Substitutions in an antibody Fv against archaeal ribosomal protein uS10

The target was archaeal uS10, a protein of the small ribosomal subunit, or possibly one domain of it. The site combined a helix, the loop following it and neighbouring strands, offering hydrophobic side chains and exposed backbone bordered by charges.

Target sequence: MEKARIILIGREVKQVENVCKQIVSVTGKTGAKYSGPIPLPTKQMKIVTRKSPDGEGTETWERWEMRIHKRIVDIDADERSLRQIMRIQVPDGVHIEIELTK

Starting Fv: VH: QVQLQQSGPRLVRPSQTLSLTCAISGDSITTSGVLWSWIRQSPSRGLEWLGRTAPSEFAKNDYAVSVKSRITVNPDTSRNQFTLQLNSVTPEDTALYYCARAQDLGSNGFFVYLDYWGQGTLVTVSS VL: QSALTQPASVSGSPGQSITISCTGTSSDVRLFLEVNWYQQHPDKAPKVLLYEDDKRASGVSSRFSGSKSGNTASLTISGLQAEDQADYHCSSNTYTRQIVFGGGTKLTVL

Modelled complex:
Amino acid sequence: MEKARIILIGREVKQVENVCKQIVSVTGKTGAKYSGPIPLPTKQMKIVTRKSPDGEGTETWERWEMRIHKRIVDIDADERSLRQIMRIQVPDGVHIEIELTK
Amino acid sequence: QVQLQQSGPRLVRPSQTLSLTCAISGDSITTSGVLWSWIRQSPSRGLEWLGRTAPSEFAKNDYAVSVKSRITVNPDTSRNQFTLQLNSVTPEDTALYYCARAQDLGSNGFFVYLDYWGQGTLVTVSS
Amino acid sequence: QSALTQPASVSGSPGQSITISCTGTSSDVRLFLEVNWYQQHPDKAPKVLLYEDDKRASGVSSRFSGSKSGNTASLTISGLQAEDQADYHCSSNTYTRQIVFGGGTKLTVL
């Protein structure tokens, strides 16, 4: 059976996981087998900026962190499953890719 | 009302870069749920989709396999327009070029249809 | 060698119904998913008629309807009128985010 790898990328983990749940729900309705969701390593961006002084004359540094969350779900690549997955409404902060493998 | 106005040269020499601009009125290039596309039409190949802007910040533009190595689509948010660049053209790139807005029904780039089209620019590639 | 096959031409008389077919050339139905239909008059840009197989775009007459069964989609025009004389193009989306078009069908109203 040809397999489809569904790759999800997003800034907010809850949104990414919600789309993963929708994908798994599709497989339950179509009877397709699935594996995952499997978290993938993502690049973590760290940004260091100077905070305004607090009035006591001390200088502090603030660390900002941006994380990009990735998940994969592998499914049987039948037409019904792919059609329904492609109809999933994806929120602005999430991106979905589909790769077929043999 | 959404309108797409095309501009650019009508004659391009072989091996040069074809460059066209599509100016948008009645909508914003940054509008969520839409993508900005280029299509061409020739007697020999009919309508041929060339590419479009990415559906999200986490994606790259999607391009037709036949031109993927030579094409770039660039949005310009400050001018509310987008451009087509097609490198290394040959006479086979002679066609009527259209820009179009694509409705992205799942905001995922899989189900799109082209709801507003520009008027077309006939580009001839010859010496 | 289009991925979608349409008849080169069809004709009909005013008041009749006609159907234009669009068939995927690949046996893999995953390459022939949702079908869109465009109307193109001479020297004009295409205009969307239907999307998602059978949904009419805004302002499109209910005389235009669509269906899809297996590897074949159909556009039906009922109550044929002179202004329906145009080229008609089907297109489909693929799971790889490609858009493919059929070769087009010239409709003549006799």

Nothing was measured in the lab: every structure was computed, and every effect was judged from the predicted interface. Numbering is sequential along each chain. Binder residues are marked HC (heavy chain) or LC (light chain), and unmarked residues are the target's.

In the starting model, HC Phe110 and HC Phe111 of CDR-H3 met Met86 on the helix, while HC Gly106 and HC Asn108 hydrogen-bonded to nearby target backbone. In CDR-H2, HC Phe58 lay against the strands around Ile9 and Ile68, and HC Glu57 paired with Arg11. The light chain formed salt bridges to Glu2, Arg87 and Glu97. This design was the initial baseline.

The first candidate, HC S56N + LC R30G, showed a loss of predicted binding. HC Ser56 in CDR-H2 had hydrogen-bonded to His95, while LC Arg30 in CDR-L1 had paired with Glu2, bonded to the Ala77 backbone and rested on Glu79 and Leu82. The variant could not be placed reliably on the target, and neither substitution could be blamed alone.

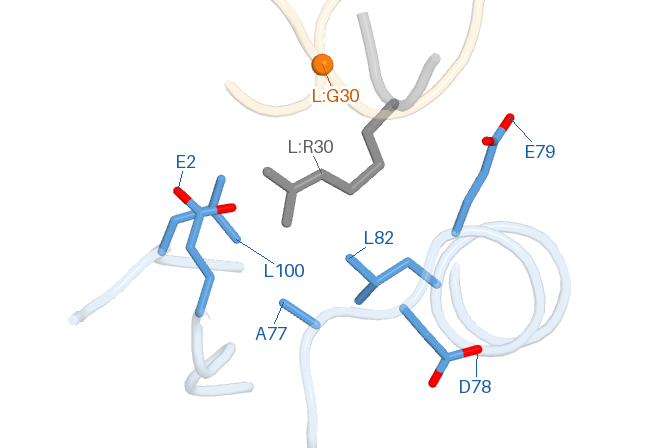
LC R30G near Glu2, Ala77, Glu79 and Leu82, with the old side chain gray, the new residue orange and target residues blue. Dashes in these pictures mark polar contacts in a single prediction; the text counts only contacts that most of the models share.

HC G33R+G106R was predicted to enhance affinity. In CDR-H1, HC Arg33 just reached Gln89 and Asp92, where glycine had made no steady contact. HC Arg106 kept the main-chain bond to Val90, added a bond to the Arg87 backbone and lay along Arg87 and Gln89. These gains may have outweighed the like charge of Arg87 and some lost contacts, including the bond from HC Ser107 to Gln89, though neither arginine was tested alone. Both entered the baseline.

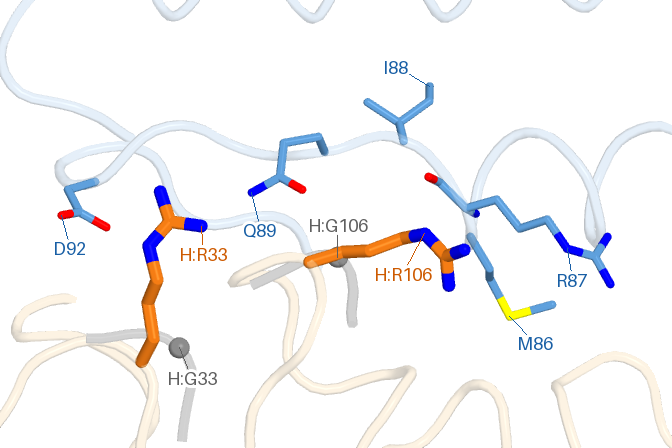
HC G33R+G106R with Arg87, Gln89 and Asp92.

LC E34H seemed neutral for modelled binding and was not kept. The CDR-L1 glutamate had formed a salt bridge with Arg87, which histidine only grazed, so that charge pair appeared dispensable.

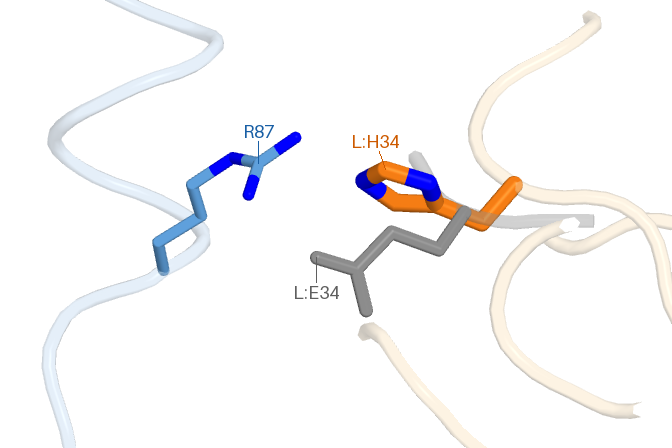
LC E34H beside Arg87.

With HC F110S + LC L31K, predicted affinity went down. HC Phe110 had covered Met86 and Ile98, whereas serine scarcely reached Met86, and HC Arg106 lost its bonds to the target backbone. LC position 31 made no steady contact before or after. Uncovering the hydrophobic patch seemed the likelier cause, but the pair could not establish that.

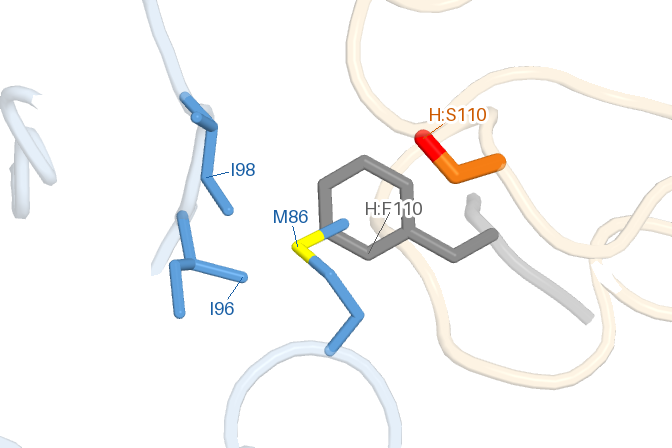
HC F110S with Met86, Ile96 and Ile98.

Relative to the baseline, LC R97E weakened the modelled association. The CDR-L3 arginine had bonded to the Ile96 backbone and paired with the target's Glu97. Glutamate did neither, as expected of a side chain that lacks a hydrogen-bond donor and faces another acid.

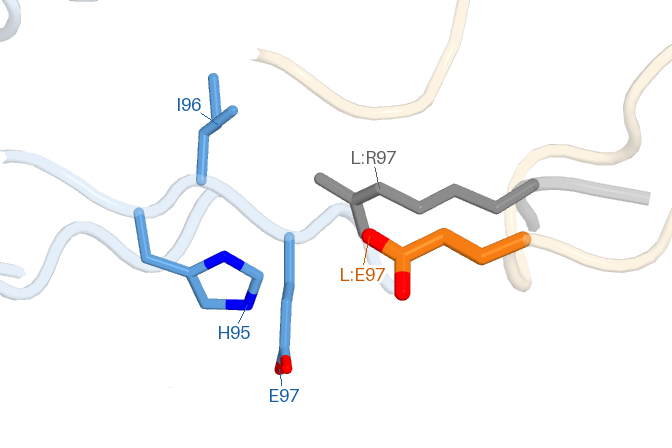
LC R97E with the target's His95, Ile96 and Glu97.

For HC N108T, computed binding was on a par with the baseline. Asparagine had bonded to the backbone of Met86 and Ile88. Threonine gave up those bonds but stayed against Val90 and reached Ile96, perhaps an even exchange of polar for nonpolar contact. Asparagine was retained.

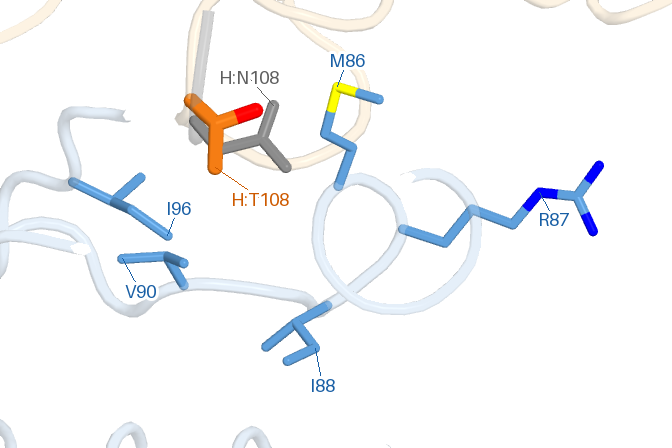
HC N108T with Met86, Ile88, Val90 and Ile96.

HC L105F+F110Y was predicted to preserve affinity. HC Phe105 settled on Gln89, which leucine had only brushed. HC Tyr110 still covered Met86 and Ile98, and added contact with Glu97 and a bond to the Ile98 backbone, while HC Asn108 lost touch with Val90. The added contacts brought no net benefit, and the baseline stood.

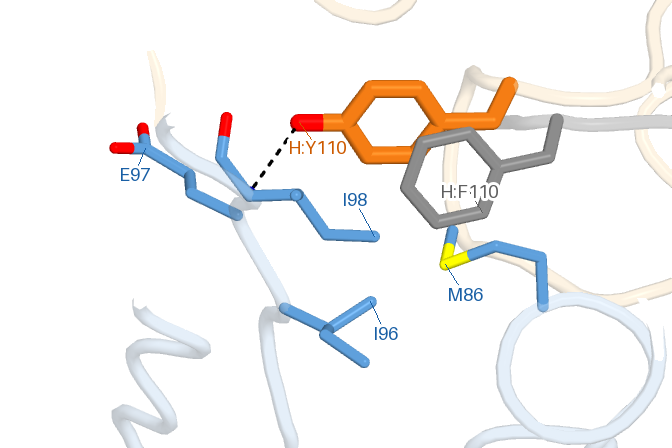
HC F110Y with Met86, Glu97 and Ile98.

LC R97A appeared to hurt binding in the model. Alanine lost both the Ile96 backbone bond and the salt bridge to the target's Glu97. Because it introduced no negative charge, repulsion alone probably did not explain the earlier glutamate result: the arginine's own interactions seemed to matter.

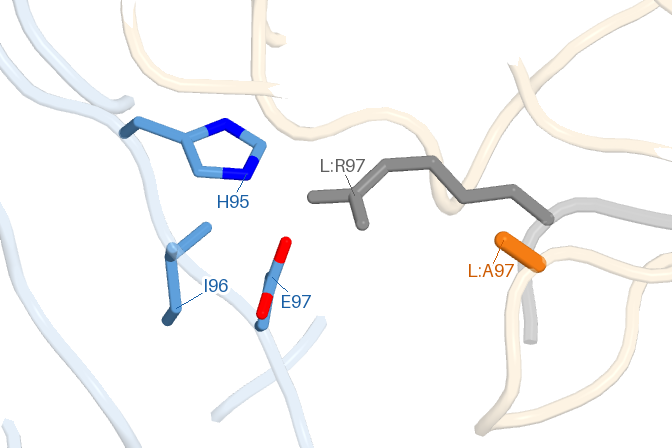
LC R97A with the target's His95, Ile96 and Glu97.

Predicted affinity stayed flat with HC S107T. In the baseline, this CDR-H3 serine only skimmed the target loop. Threonine bonded to Gln89 and the Val90 backbone, while HC Ser56 lost its bond to His95. The new bonds gave no evident advantage, and serine stayed.

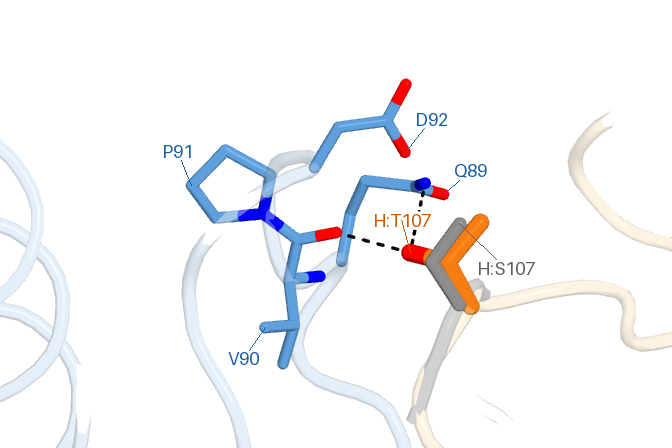
HC S107T with Gln89, Val90 and Asp92.

Relative to the baseline, HC F111I strengthened the predicted association. Phenylalanine had lain on Met86 and Arg87, yet isoleucine made only glancing contact with Met86. Elsewhere, HC Phe110 regained Ile96, LC Arg30 regained Glu79 and LC Leu31 met Leu82. The smaller side chain may have let its neighbours seat better, and it was carried forward.

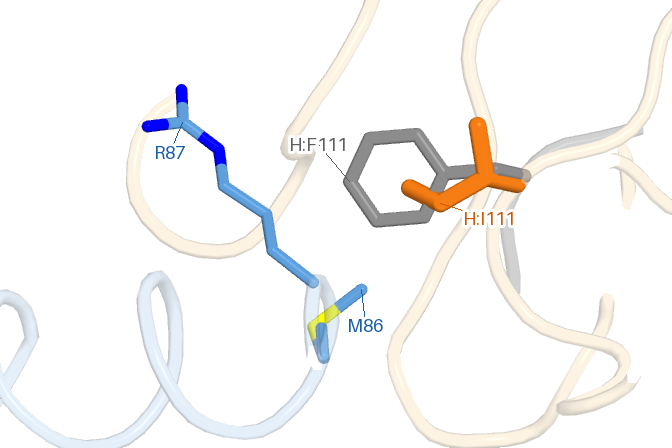
HC F111I beside Met86 and Arg87.

HC A59S+N108W gave a loss of computed binding against this new baseline. In CDR-H2, HC Ser59 touched His95 as alanine had. HC Trp108 spread over Ile85, Met86, Val90, Ile96 and Ile98, keeping the backbone bond to Ile88 but not to Met86. Meanwhile HC Phe110, LC Leu31 and LC Tyr95 lost hydrophobic contacts. The bulky indole may have displaced them, although its effect was not isolated.

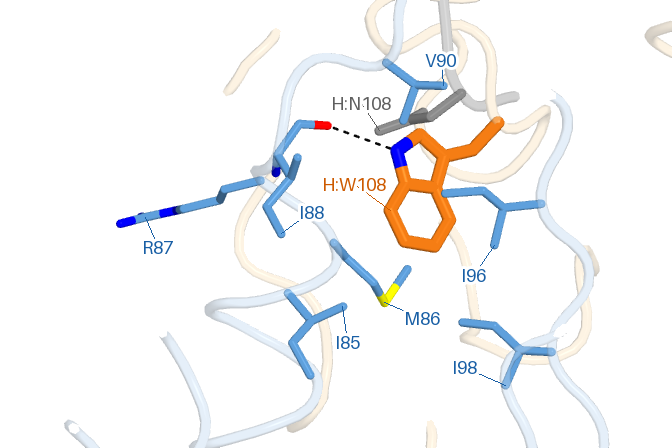
HC N108W among Ile85, Met86, Val90, Ile96 and Ile98.

LC R30Q came out as affinity-preserving in the prediction and was not adopted. By then LC Arg30 merely leaned on Glu79, and glutamine made no steady contact, suggesting that this interaction contributed little.

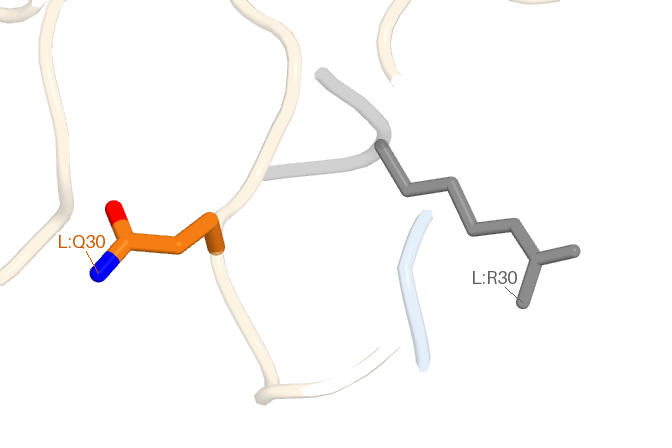
LC R30Q, with the old binder laid onto the new pose and no target residue near enough to draw.

HC S56F + LC L31N looked neutral for predicted binding, leaving the baseline unchanged. Serine had grazed His95 and leucine had touched Leu82, but neither replacement engaged the target steadily. New CDR-L1 contacts with Ala77, Glu79 and Leu82 may have offset the losses, which included the LC Arg97 salt bridge and the contact of HC Phe58 with His95.

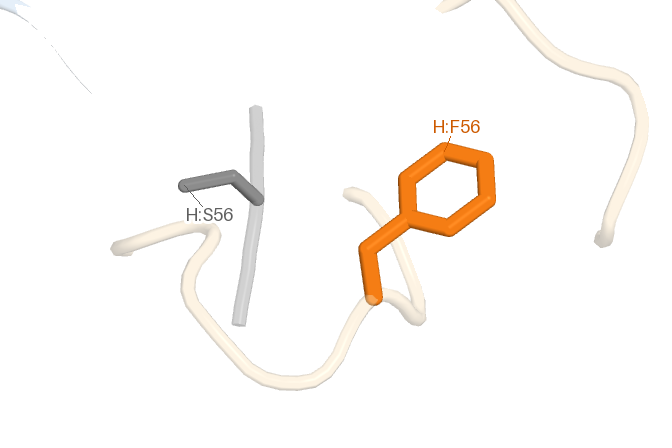
HC S56F, with the old binder laid onto the new pose and no target residue near enough to draw.

Computed affinity was level with LC F32L+Y95I. In CDR-L1, LC Leu32 made a backbone hydrogen bond to Arg83, which phenylalanine had hardly reached. In CDR-L3, LC Ile95 kept tyrosine's contact with Leu100 and exchanged Ile98 for Met86, apparently a comparable fit. Neither substitution was kept.

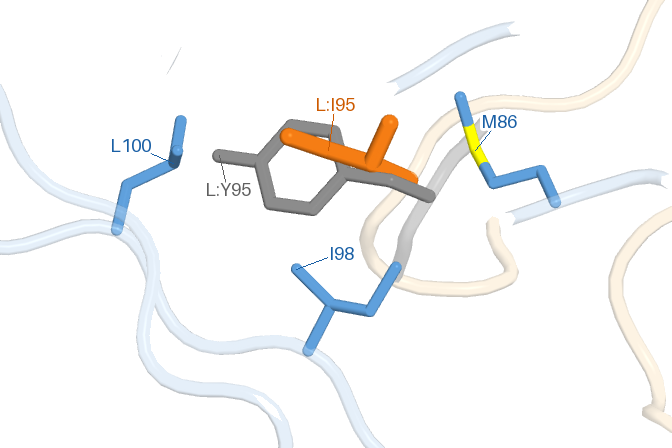
LC Y95I with Met86, Ile98 and Leu100.

LC R30N did not appreciably alter the modelled association. Asparagine only brushed Glu79, where arginine had rested. Arginine stayed, though its length and charge again seemed unnecessary in this baseline.

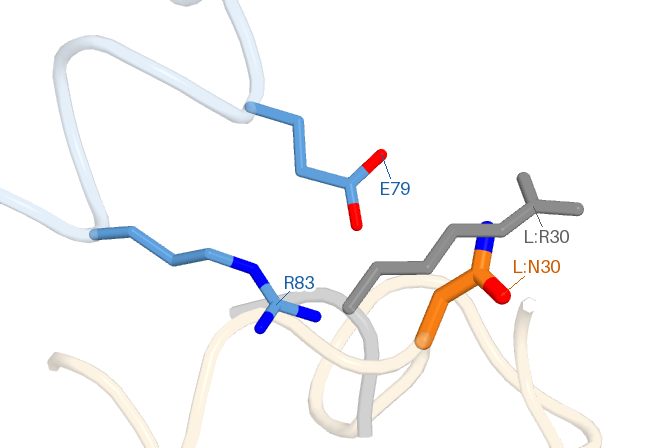
LC R30N near Glu79 and Arg83.

For LC R97K, the result was a gain in predicted binding. Lysine preserved both the Ile96 backbone bond and the salt bridge to the target's Glu97. Elsewhere, HC Arg106 gained contact with Gln89, and framework residue HC Asp62 approached the like-charged Glu97. The contacts did not clearly explain the gain, though the shorter cation may have fitted better. Lysine joined the baseline.

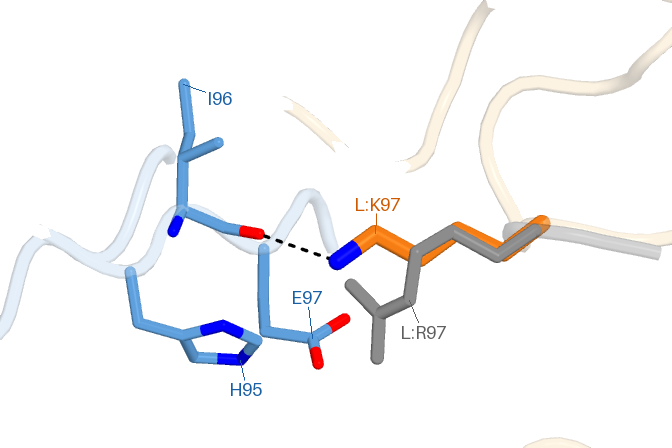
LC R97K with the target's His95, Ile96 and Glu97.

LC Y95I, now alone, was predicted to preserve affinity. Isoleucine kept tyrosine's contacts with Met86, Ile98 and Leu100 and added Leu82, suggesting that this patch accepted an aliphatic side chain as readily as a ring. Tyrosine was retained.

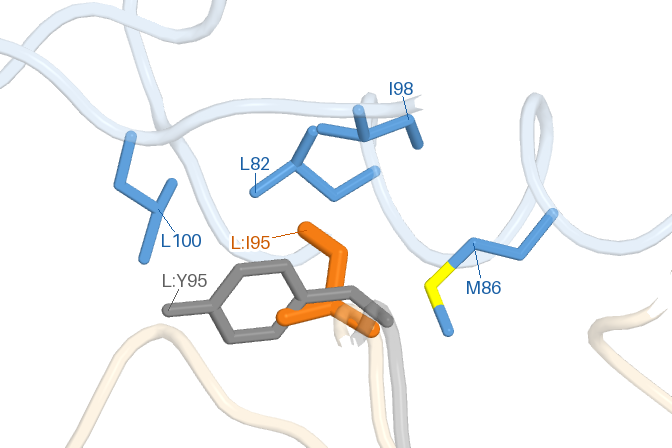
LC Y95I with Leu82, Met86, Ile98 and Leu100.

The best design carried HC G33R+G106R+F111I and LC R97K. Its predicted binding was far better than that of the starting Fv, with moderate confidence in the modelled interface. In that model, HC Arg33 formed a salt bridge with Asp92 and HC Ile111 rested on Arg87.

Final Fv: VH: QVQLQQSGPRLVRPSQTLSLTCAISGDSITTSRVLWSWIRQSPSRGLEWLGRTAPSEFAKNDYAVSVKSRITVNPDTSRNQFTLQLNSVTPEDTALYYCARAQDLRSNGFIVYLDYWGQGTLVTVSS VL: QSALTQPASVSGSPGQSITISCTGTSSDVRLFLEVNWYQQHPDKAPKVLLYEDDKRASGVSSRFSGSKSGNTASLTISGLQAEDQADYHCSSNTYTKQIVFGGGTKLTVL

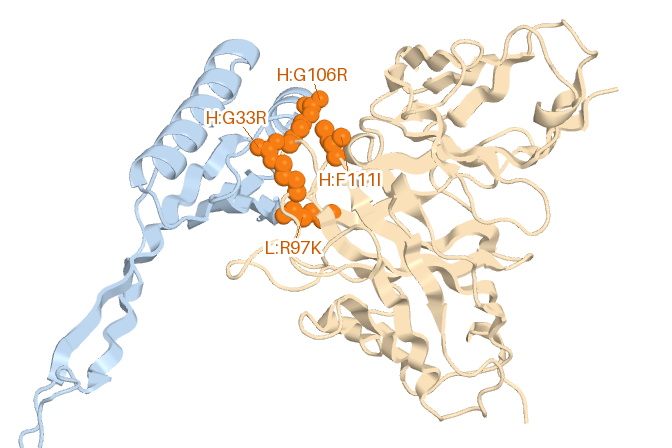
The whole final complex, with the target pale blue, the binder pale orange and side chains that differ from the start as orange spheres.

For this target, the predictions favored hydrophobic cover over Met86, Ile96, Ile98 and Leu100, supplied by an aromatic residue at HC 110 and tyrosine or isoleucine at LC 95. Beside these, they favored modest size: isoleucine over phenylalanine at HC 111, and asparagine or threonine at HC 108. The clearest polar preference was a cation at LC 97, ideally lysine, reaching the target's Glu97 and the Ile96 backbone. Arginines at HC 33 and HC 106 were favored as a pair along the stretch from Arg87 to Asp92. HC Glu57 and HC Phe58 held the region around Arg11 in both the starting and final models, but were never varied.

The predictions argued against an acid or alanine at LC 97 and, less certainly because each came with another substitution, against serine at HC 110, tryptophan at HC 108 and the pairing of HC Asn56 with LC Gly30. They tolerated several other changes in CDR-L1, and did not reliably reward a side chain simply for making more contacts.